# Side chains at the interface of a minibinder and the RecR Toprim domain

The starting design is a 64-residue minibinder that lays its second strand alongside a strand of the target, the Toprim domain of recombination protein RecR from Rhizobium meliloti.

Target sequence: AVIIVVEDVADLWALERAGAMNAAYHVLGGTLSPLDGIGPEDLNIRGLIDRVAKGGVRELIIAVNATVEGQTTAHYITDQLEGMEVRITRLAHGVP

Starting design: QTVRFPLKHIESADIVHRQGDYRELDLNYKVDGKSFLYRIRGIIFVEGDELVAEIADVELLEEN

Predicted complex (target, then binder):
């Protein structure tokens, strides 16, 4: 399966309306933000890691915004998945 | 009938079927530490801070 990781449901729906294919969506509920005190445990990252660890996920497409917070979040998720058999792809341009 | 799901409680959505504006999806919904898997069929869109399903059929597939 392919999972698209988004910050919120609004981003999910924008992608769905743009003609997304058969994909599952995972909603983080935000991005990491040290300034706002938002750490990994405040986001739905554990659920994502567990979902990938169960197997059957061949690709994870990280579609968070191309901000510093989004980059930090994408790197954190990638680090947590180190050693797992999953392809990790970042969307090349910002989500609209 | 119309059903509304606050966006903040939605953890994932798997789109099972698409036809025009009509969707069938499996929604993982978490509130007060409990998890629910809903199968939702209808005209689905986002309005404000809610996922809205019009002409909806909602089935609870799993709890916890």
């Amino acid at each position: 399966a392919v999972i698209i990781v988004v910050e919120d449901v609004a981003d999910l729906w924008a992608l769905e309306r743009a003609g997304a294919m058969n994909a599952a969506y995972h909603v983080l509920g935000g991005t990491l933000s040290p300034l706002d005190g938002i750490g990994p445990e405040d986001l739905n990252i554990r659920g994502l890691i567990d979902r990938v660890a169960k197997g059957g996920v061949r690709e994870l497409i990280i579609a968070v915004n191309a901000t510093v917070e989004g980059q930090t979040t994408a790197h954190y998720i990638t680090d947590q998945l180190e050693g797992m058999e999953v392809r990790i792809t970042r969307l090349a341009h910002g989500v609209p | 009938q119309t059903v509304r799901f606050p966006l903040k409680h939605i953890e994932s959505a798997d789109i099972v079927h698409r036809q025009g504006d009509y969707r069938e999806l499996d929604l993982n919904y978490k509130v007060d530490g409990k998890s629910f898997l809903y199968r939702i069929r209808g005209i689905i869109f986002v309005e404000g801070d809610e996922l809205v399903a019009e002409i909806a059929d909602v089935e609870l597939l799993e709890e916890n």

Binder Glu11 and Ala13 make backbone hydrogen bonds to target Val27 and Tyr25. On a neighbouring target helix, Val9 meets binder Leu7 and Ile10, Trp13 meets binder Ile44 and Val46, and Glu16 pairs with binder Arg18 and Arg23.

All structures and outcomes here come from computation, and no affinity has been measured. Each candidate is built on the best design so far, the template, and compared with it.

## 1. E11V+I15N+F45I

Binder Glu11 pairs with target Val27 and touches Asn44, binder Ile15 rests on target Glu16 and Tyr25, and binder Phe45 grazes target Trp13. Replacing all three is predicted to diminish binding sharply, and no reliable pose emerges. Losing the nonpolar packing of Ile15 could contribute, but the three effects cannot be separated.

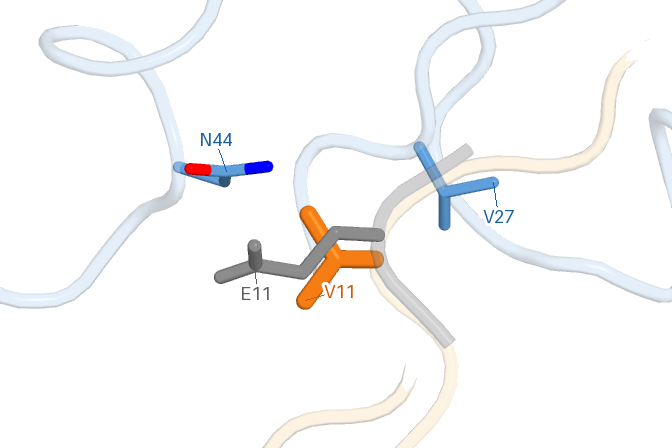
E11V beside target Val27 and Asn44, with the old side chain gray, the new one orange and target residues blue. Each close-up shows one of several predicted models, with close polar atoms joined by dashes; the text follows the consensus of the predictions, so the two can differ.

## 2. R18W

Binder Arg18 forms a salt bridge with target Glu16 and hydrogen bonds to target Asn22 and the Met21 backbone. Tryptophan scores far below the template. The binder cannot be placed with confidence, probably because a neutral, rigid ring is no replacement for a long cation reaching to a carboxylate.

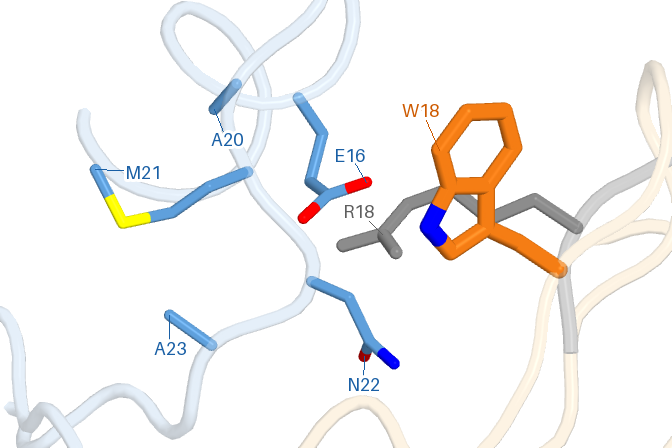
R18W with target Glu16 and the loop from Ala20 to Ala23.

## 3. V46W

Val46, on the binder's fourth strand, sits against target Trp13. The substitution is a predicted loss and leaves the bound arrangement uncertain. A second indole may be too bulky for the space beside the target's own.

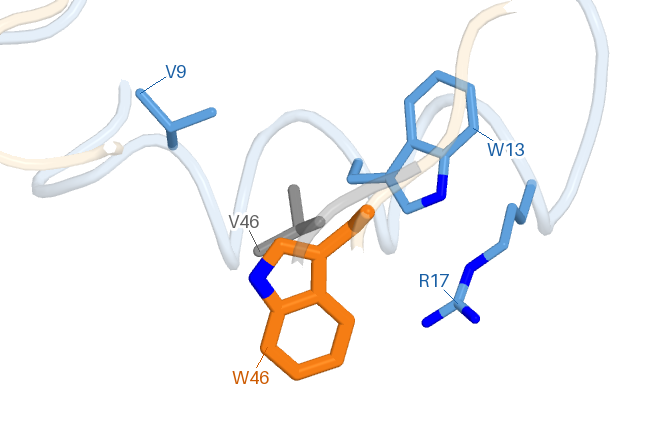
V46W near target Val9, Trp13 and Arg17.

## 4. E11Q

Binder Glu11 pairs its backbone with target Val27 while leaning on target Asn44. Glutamine is predicted to boost binding, and this candidate becomes the template. The pairing persists, Gln11 hydrogen bonds to Asn44, and binder Ile15 gains a backbone hydrogen bond with target Ala23. An amide can donate as well as accept hydrogen bonds, which likely suits an asparagine partner.

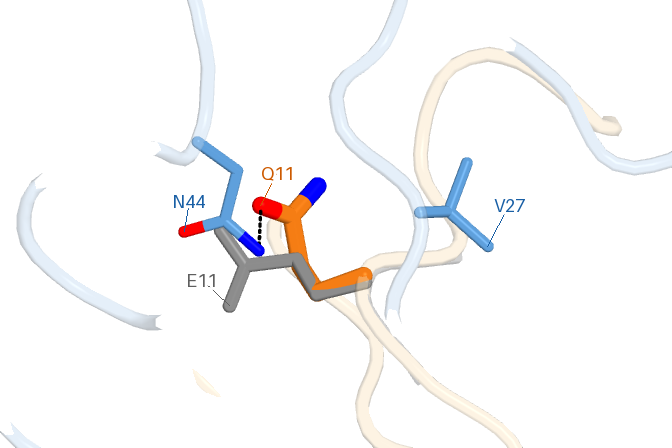
E11Q alongside target Val27 and Asn44.

## 5. V46I

This substitution adds one carbon to binder Val46, which contacts target Trp13. It is predicted to be tolerated, with no clear gain, so valine stays. Isoleucine reaches target Val9 as well as Trp13, but the extra contact apparently adds little.

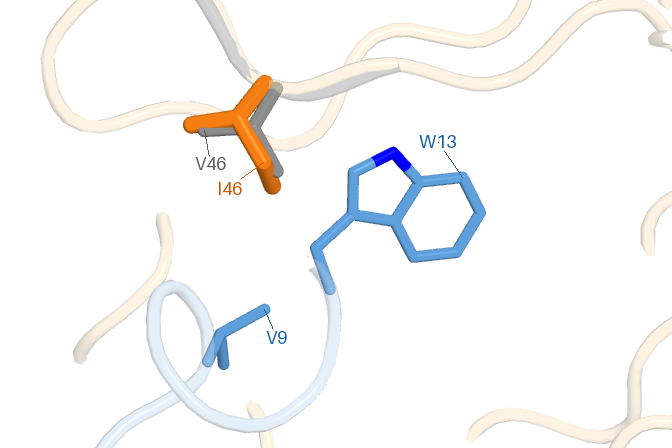
V46I with target Val9 and Trp13.

## 6. A13G

Binder Ala13 lies within the paired strand, its backbone hydrogen bonded to target Tyr25. Removing its methyl group brings a large predicted loss, with no dependable model of the complex. Glycine can make the same backbone bonds, so the likely trouble is its flexibility, which makes an ordered strand more costly.

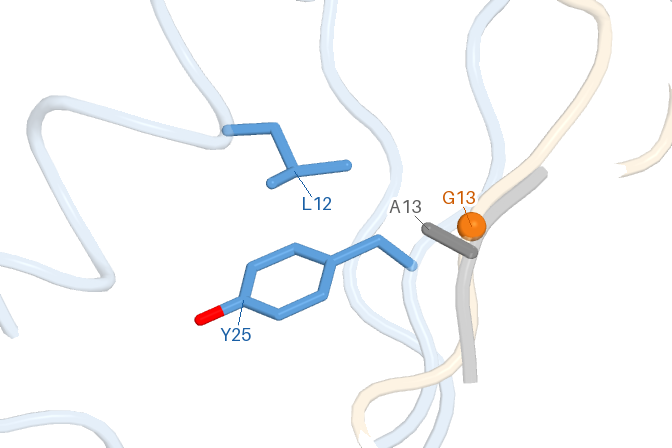
A13G next to target Leu12 and Tyr25.

## 7. D14N+R18L+R23M

All three binder residues form salt bridges: Asp14 with target Arg51, and Arg18 and Arg23 with target Glu16. Asp14 also touches target Ala24. Neutralizing them together is predicted to be severely damaging, and no convincing pose remains. Depriving Glu16 of both partners is a plausible cause, though this candidate isolates none of the changes.

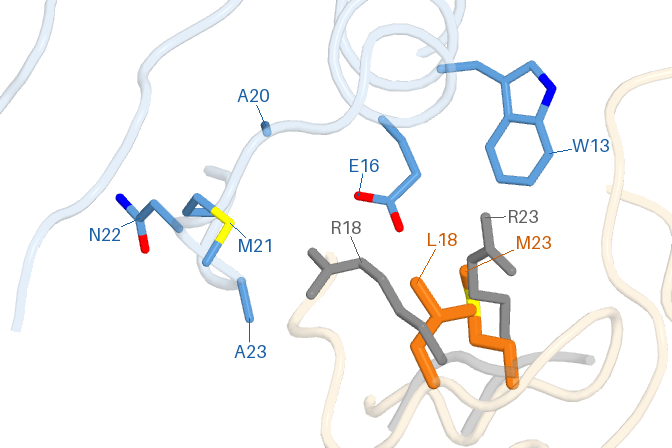
R18L and R23M laid onto the earlier design's pose, near target Trp13, Glu16 and Ala20 to Ala23.

## 8. L7M+S12L+A13M

Binder Leu7 contacts target Val9, binder Ser12 brushes target Tyr25, His26, Val27 and Arg51, and binder Ala13 pairs with target Tyr25. The candidate scores below the template. Met7 keeps its contact, Leu12 lies against target Arg51, and Met13 reaches target Leu12 while staying paired. However, binder Ile15 loses its backbone bond to target Ala23, so the added bulk may shift the strand.

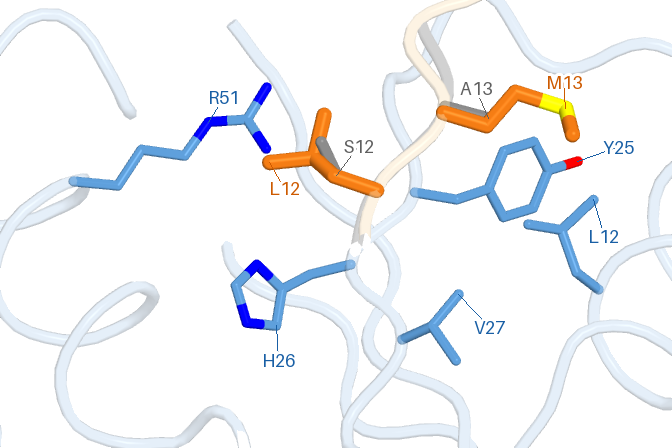
A13M and S12L among target Leu12, Tyr25, His26, Val27 and Arg51.

## 9. D21Y

Asp21 sits in a binder loop without a lasting target contact. Tyrosine here is predicted to diminish binding. It finds no steady partner either, while binder Arg18 gains a hydrogen bond to target Asn22 and binder Ile15 loses its bond to target Ala23. The effect seems indirect, and the contacts do not settle its cause.

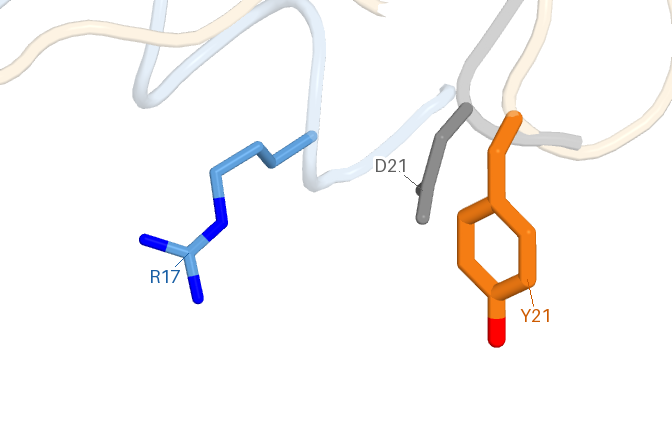
D21Y with target Arg17.

## 10. R18I

In the template, binder Arg18 lies against target Glu16 and pairs with its charge. Isoleucine produces a steep predicted loss and no trustworthy placement. Two very differently shaped neutral residues have now fared alike here, which suggests that the positive charge matters.

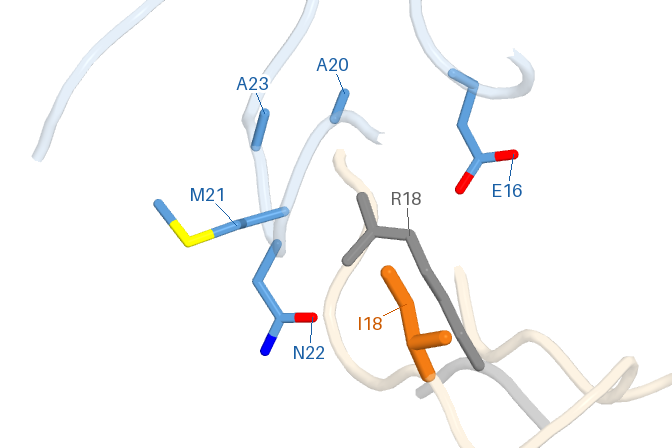
R18I near target Glu16 and Ala20 to Ala23.

## 11. V46S

Serine puts a small polar group where binder Val46 meets target Trp13. The change is predicted to be damaging. Ser46 only skims target Ala10 and Trp13, and binder Leu25 and Leu51 now contact that ring. Binder Arg18 picks up target Asn22, but the backbone bond between binder Ile15 and target Ala23 disappears. These adjustments probably cannot replace the nonpolar cover that valine provides.

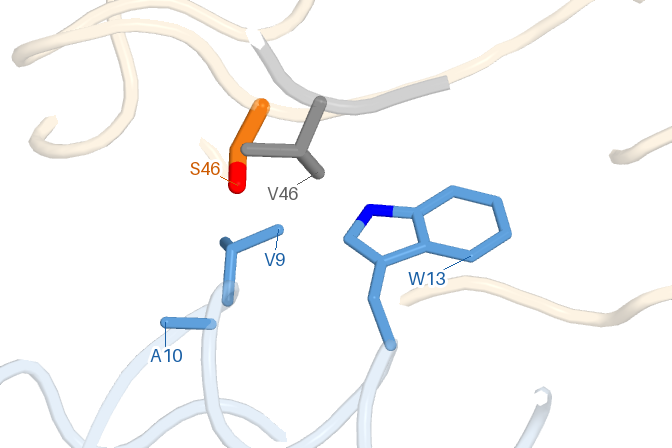
V46S beside target Val9, Ala10 and Trp13.

## 12. A13I

Binder Ala13 engages the target through its backbone bond to Tyr25. Isoleucine scores above the template and is carried forward. It preserves that bond and adds side-chain packing against target Leu12. Beta-branched residues also favor strands, which may explain the contrast with glycine. Methionine reaches the same leucine in candidate 8, but its companion substitutions cloud that comparison.

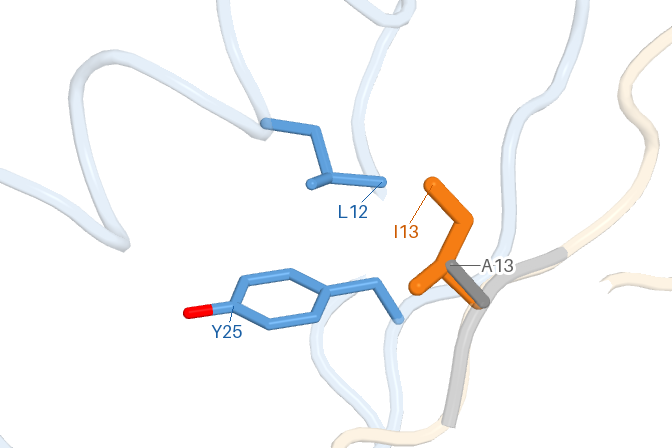
A13I with target Leu12 and Tyr25.

## 13. I10W+Q11Y+R18N

Binder Ile10 touches target Val9, binder Gln11 hydrogen bonds to target Val27 and Asn44, and binder Arg18 bridges to target Glu16. This combination scores far below the template, and its position on the target is unresolved. Given the single substitutions at Arg18, losing that residue could be enough, so little can be concluded about the two aromatics.

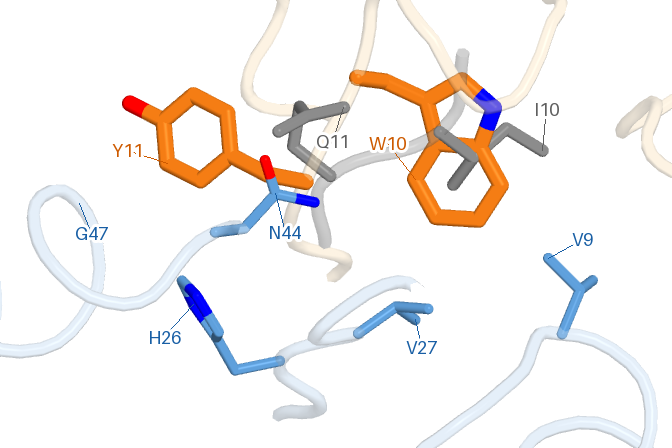
Q11Y and I10W near target Val9, His26, Val27, Asn44 and Gly47.

## 14. L7A

Leu7 reaches from a binder loop to target Val9. Trimming it to alanine is predicted to be advantageous, and the substitution joins the template. Ala7 still contacts Val9, and binder Arg23 now rests against target Trp13. A shorter side chain may let the binder settle more comfortably on the helix.

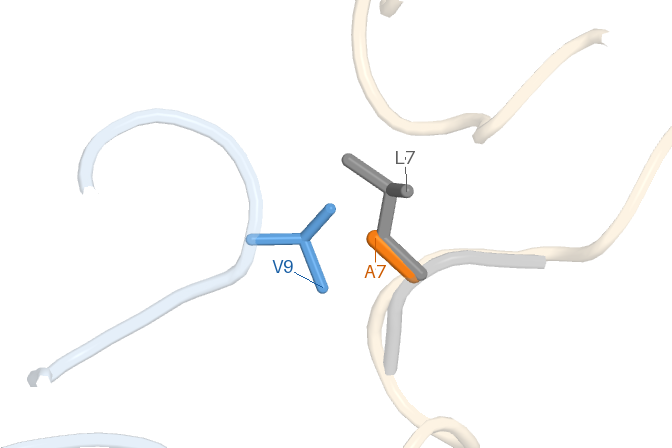
L7A next to target Val9.

## 15. T2I

Thr2, on the binder's first strand, has no persistent contact with the target. The candidate scores about level with the template and is not kept. Isoleucine finds no partner either, as expected for a position away from the interface.

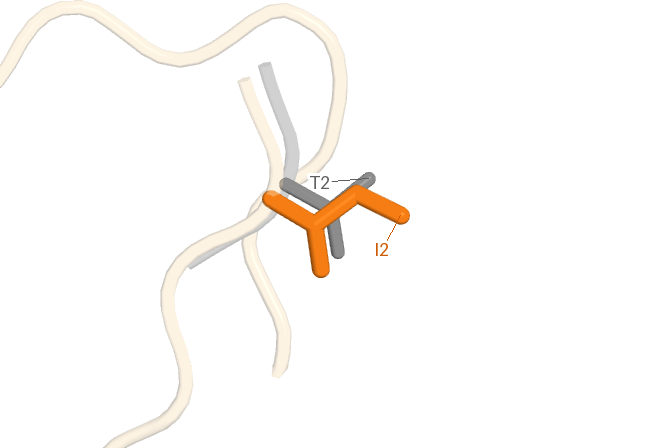
T2I, with no target residue close enough to be drawn.

## 16. V46L

Leucine lengthens binder Val46 where it meets target Trp13. Predicted binding is essentially unchanged, and the template stands. Leu46 spans target Val9, Ala10 and Trp13, while binder Arg23 loses its contact with that tryptophan. The two effects may offset each other.

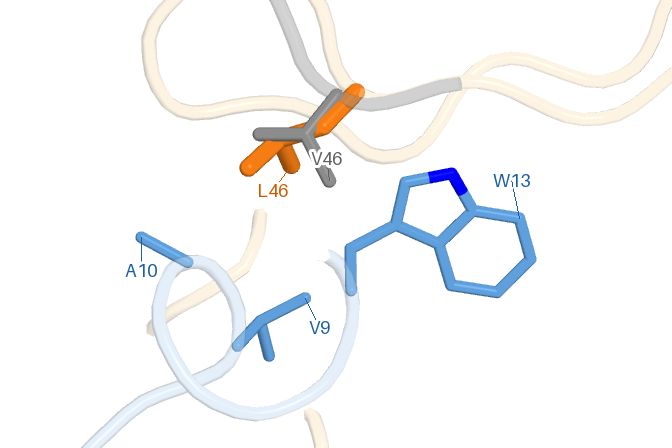
V46L among target Val9, Ala10 and Trp13.

## 17. V16L+I44V+V46L

Binder Val16 has no regular target partner, while binder Ile44 and Val46 both lie against target Trp13. Together the substitutions give a predicted gain, and all three enter the template. Leu16 remains out of contact, Val44 keeps Trp13, and Leu46 covers target Val9, Ala10 and Trp13. Binder Ile15 adds packing with target Ala23, as binder Arg23 and Leu25 leave Trp13. Since V46L alone is neutral, the gain presumably involves one or both of its companions.

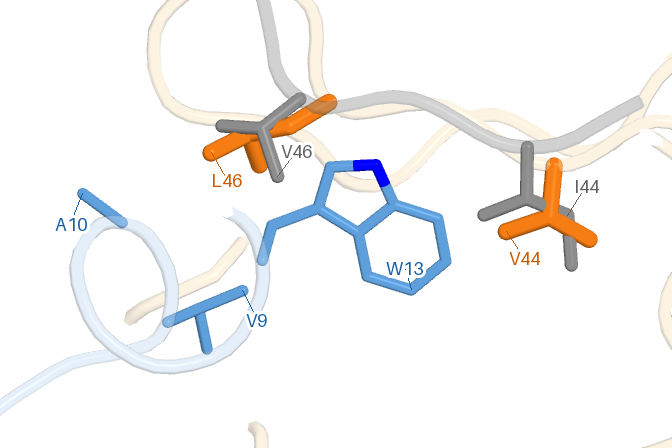
V46L and I44V with target Val9, Ala10 and Trp13.

## 18. D14V

Binder Asp14 touches target Ala24 and forms a salt bridge with target Arg51. Valine is predicted to be tolerated without improving matters, so aspartate stays. Val14 retains the Ala24 contact but gives up the bridge. Either that ion pair contributes little, or valine's preference for strands compensates.

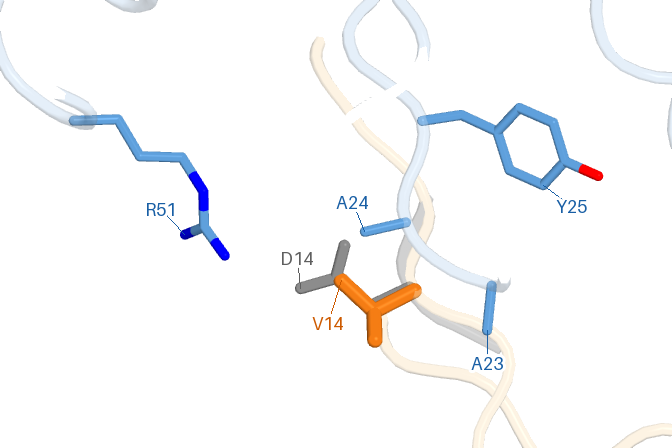
D14V beside target Ala23, Ala24, Tyr25 and Arg51.

## The resulting design and what the target wants

The best design is candidate 17, which carries L7A+E11Q+A13I+V16L+I44V+V46L. It scores far above the start, and its interface is predicted with confidence.

Final design: QTVRFPAKHIQSIDILHRQGDYRELDLNYKVDGKSFLYRIRGIVFLEGDELVAEIADVELLEEN

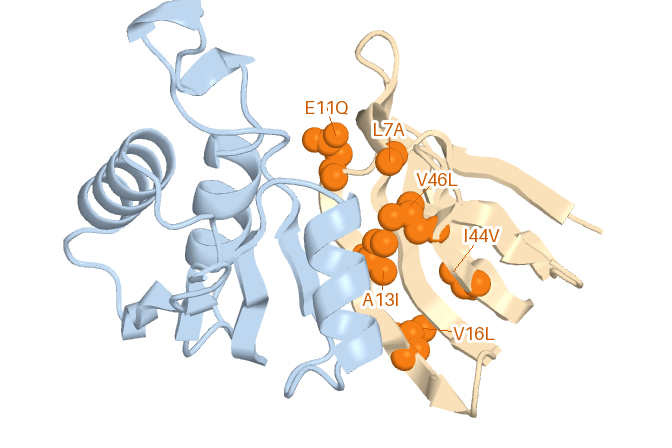
The whole final complex, with the target pale blue, the binder pale orange and side chains that differ from the start as orange spheres.

The predictions favor a binder strand whose positions 11, 13 and 15 pair with the backbone of target Val27, Tyr25 and Ala23. Glutamine at 11 supplies an amide for target Asn44, and isoleucine at 13 supplies a branched nonpolar side chain for target Leu12. Binder Ile15 lies across target Glu16, Ala23 and Tyr25, though it is never tested alone.

On the target helix, they favor positive charge beside Glu16, provided by binder Arg18 and Arg23, with direct evidence only for Arg18. Target Trp13 is covered by aliphatic residues at binder positions 44, 46 and 51, and valine, isoleucine and leucine serve about equally at 46. Beside target Val9, which binder Ile10 also contacts, alanine is preferred to leucine at binder position 7. The salt bridge to target Arg51 appears replaceable.

The predictions argue against removing the binder's Arg18, putting glycine at 13, or placing either a small polar residue or a bulky aromatic at 46. They also disfavor tyrosine at binder position 21, even though it makes no steady contact with the target.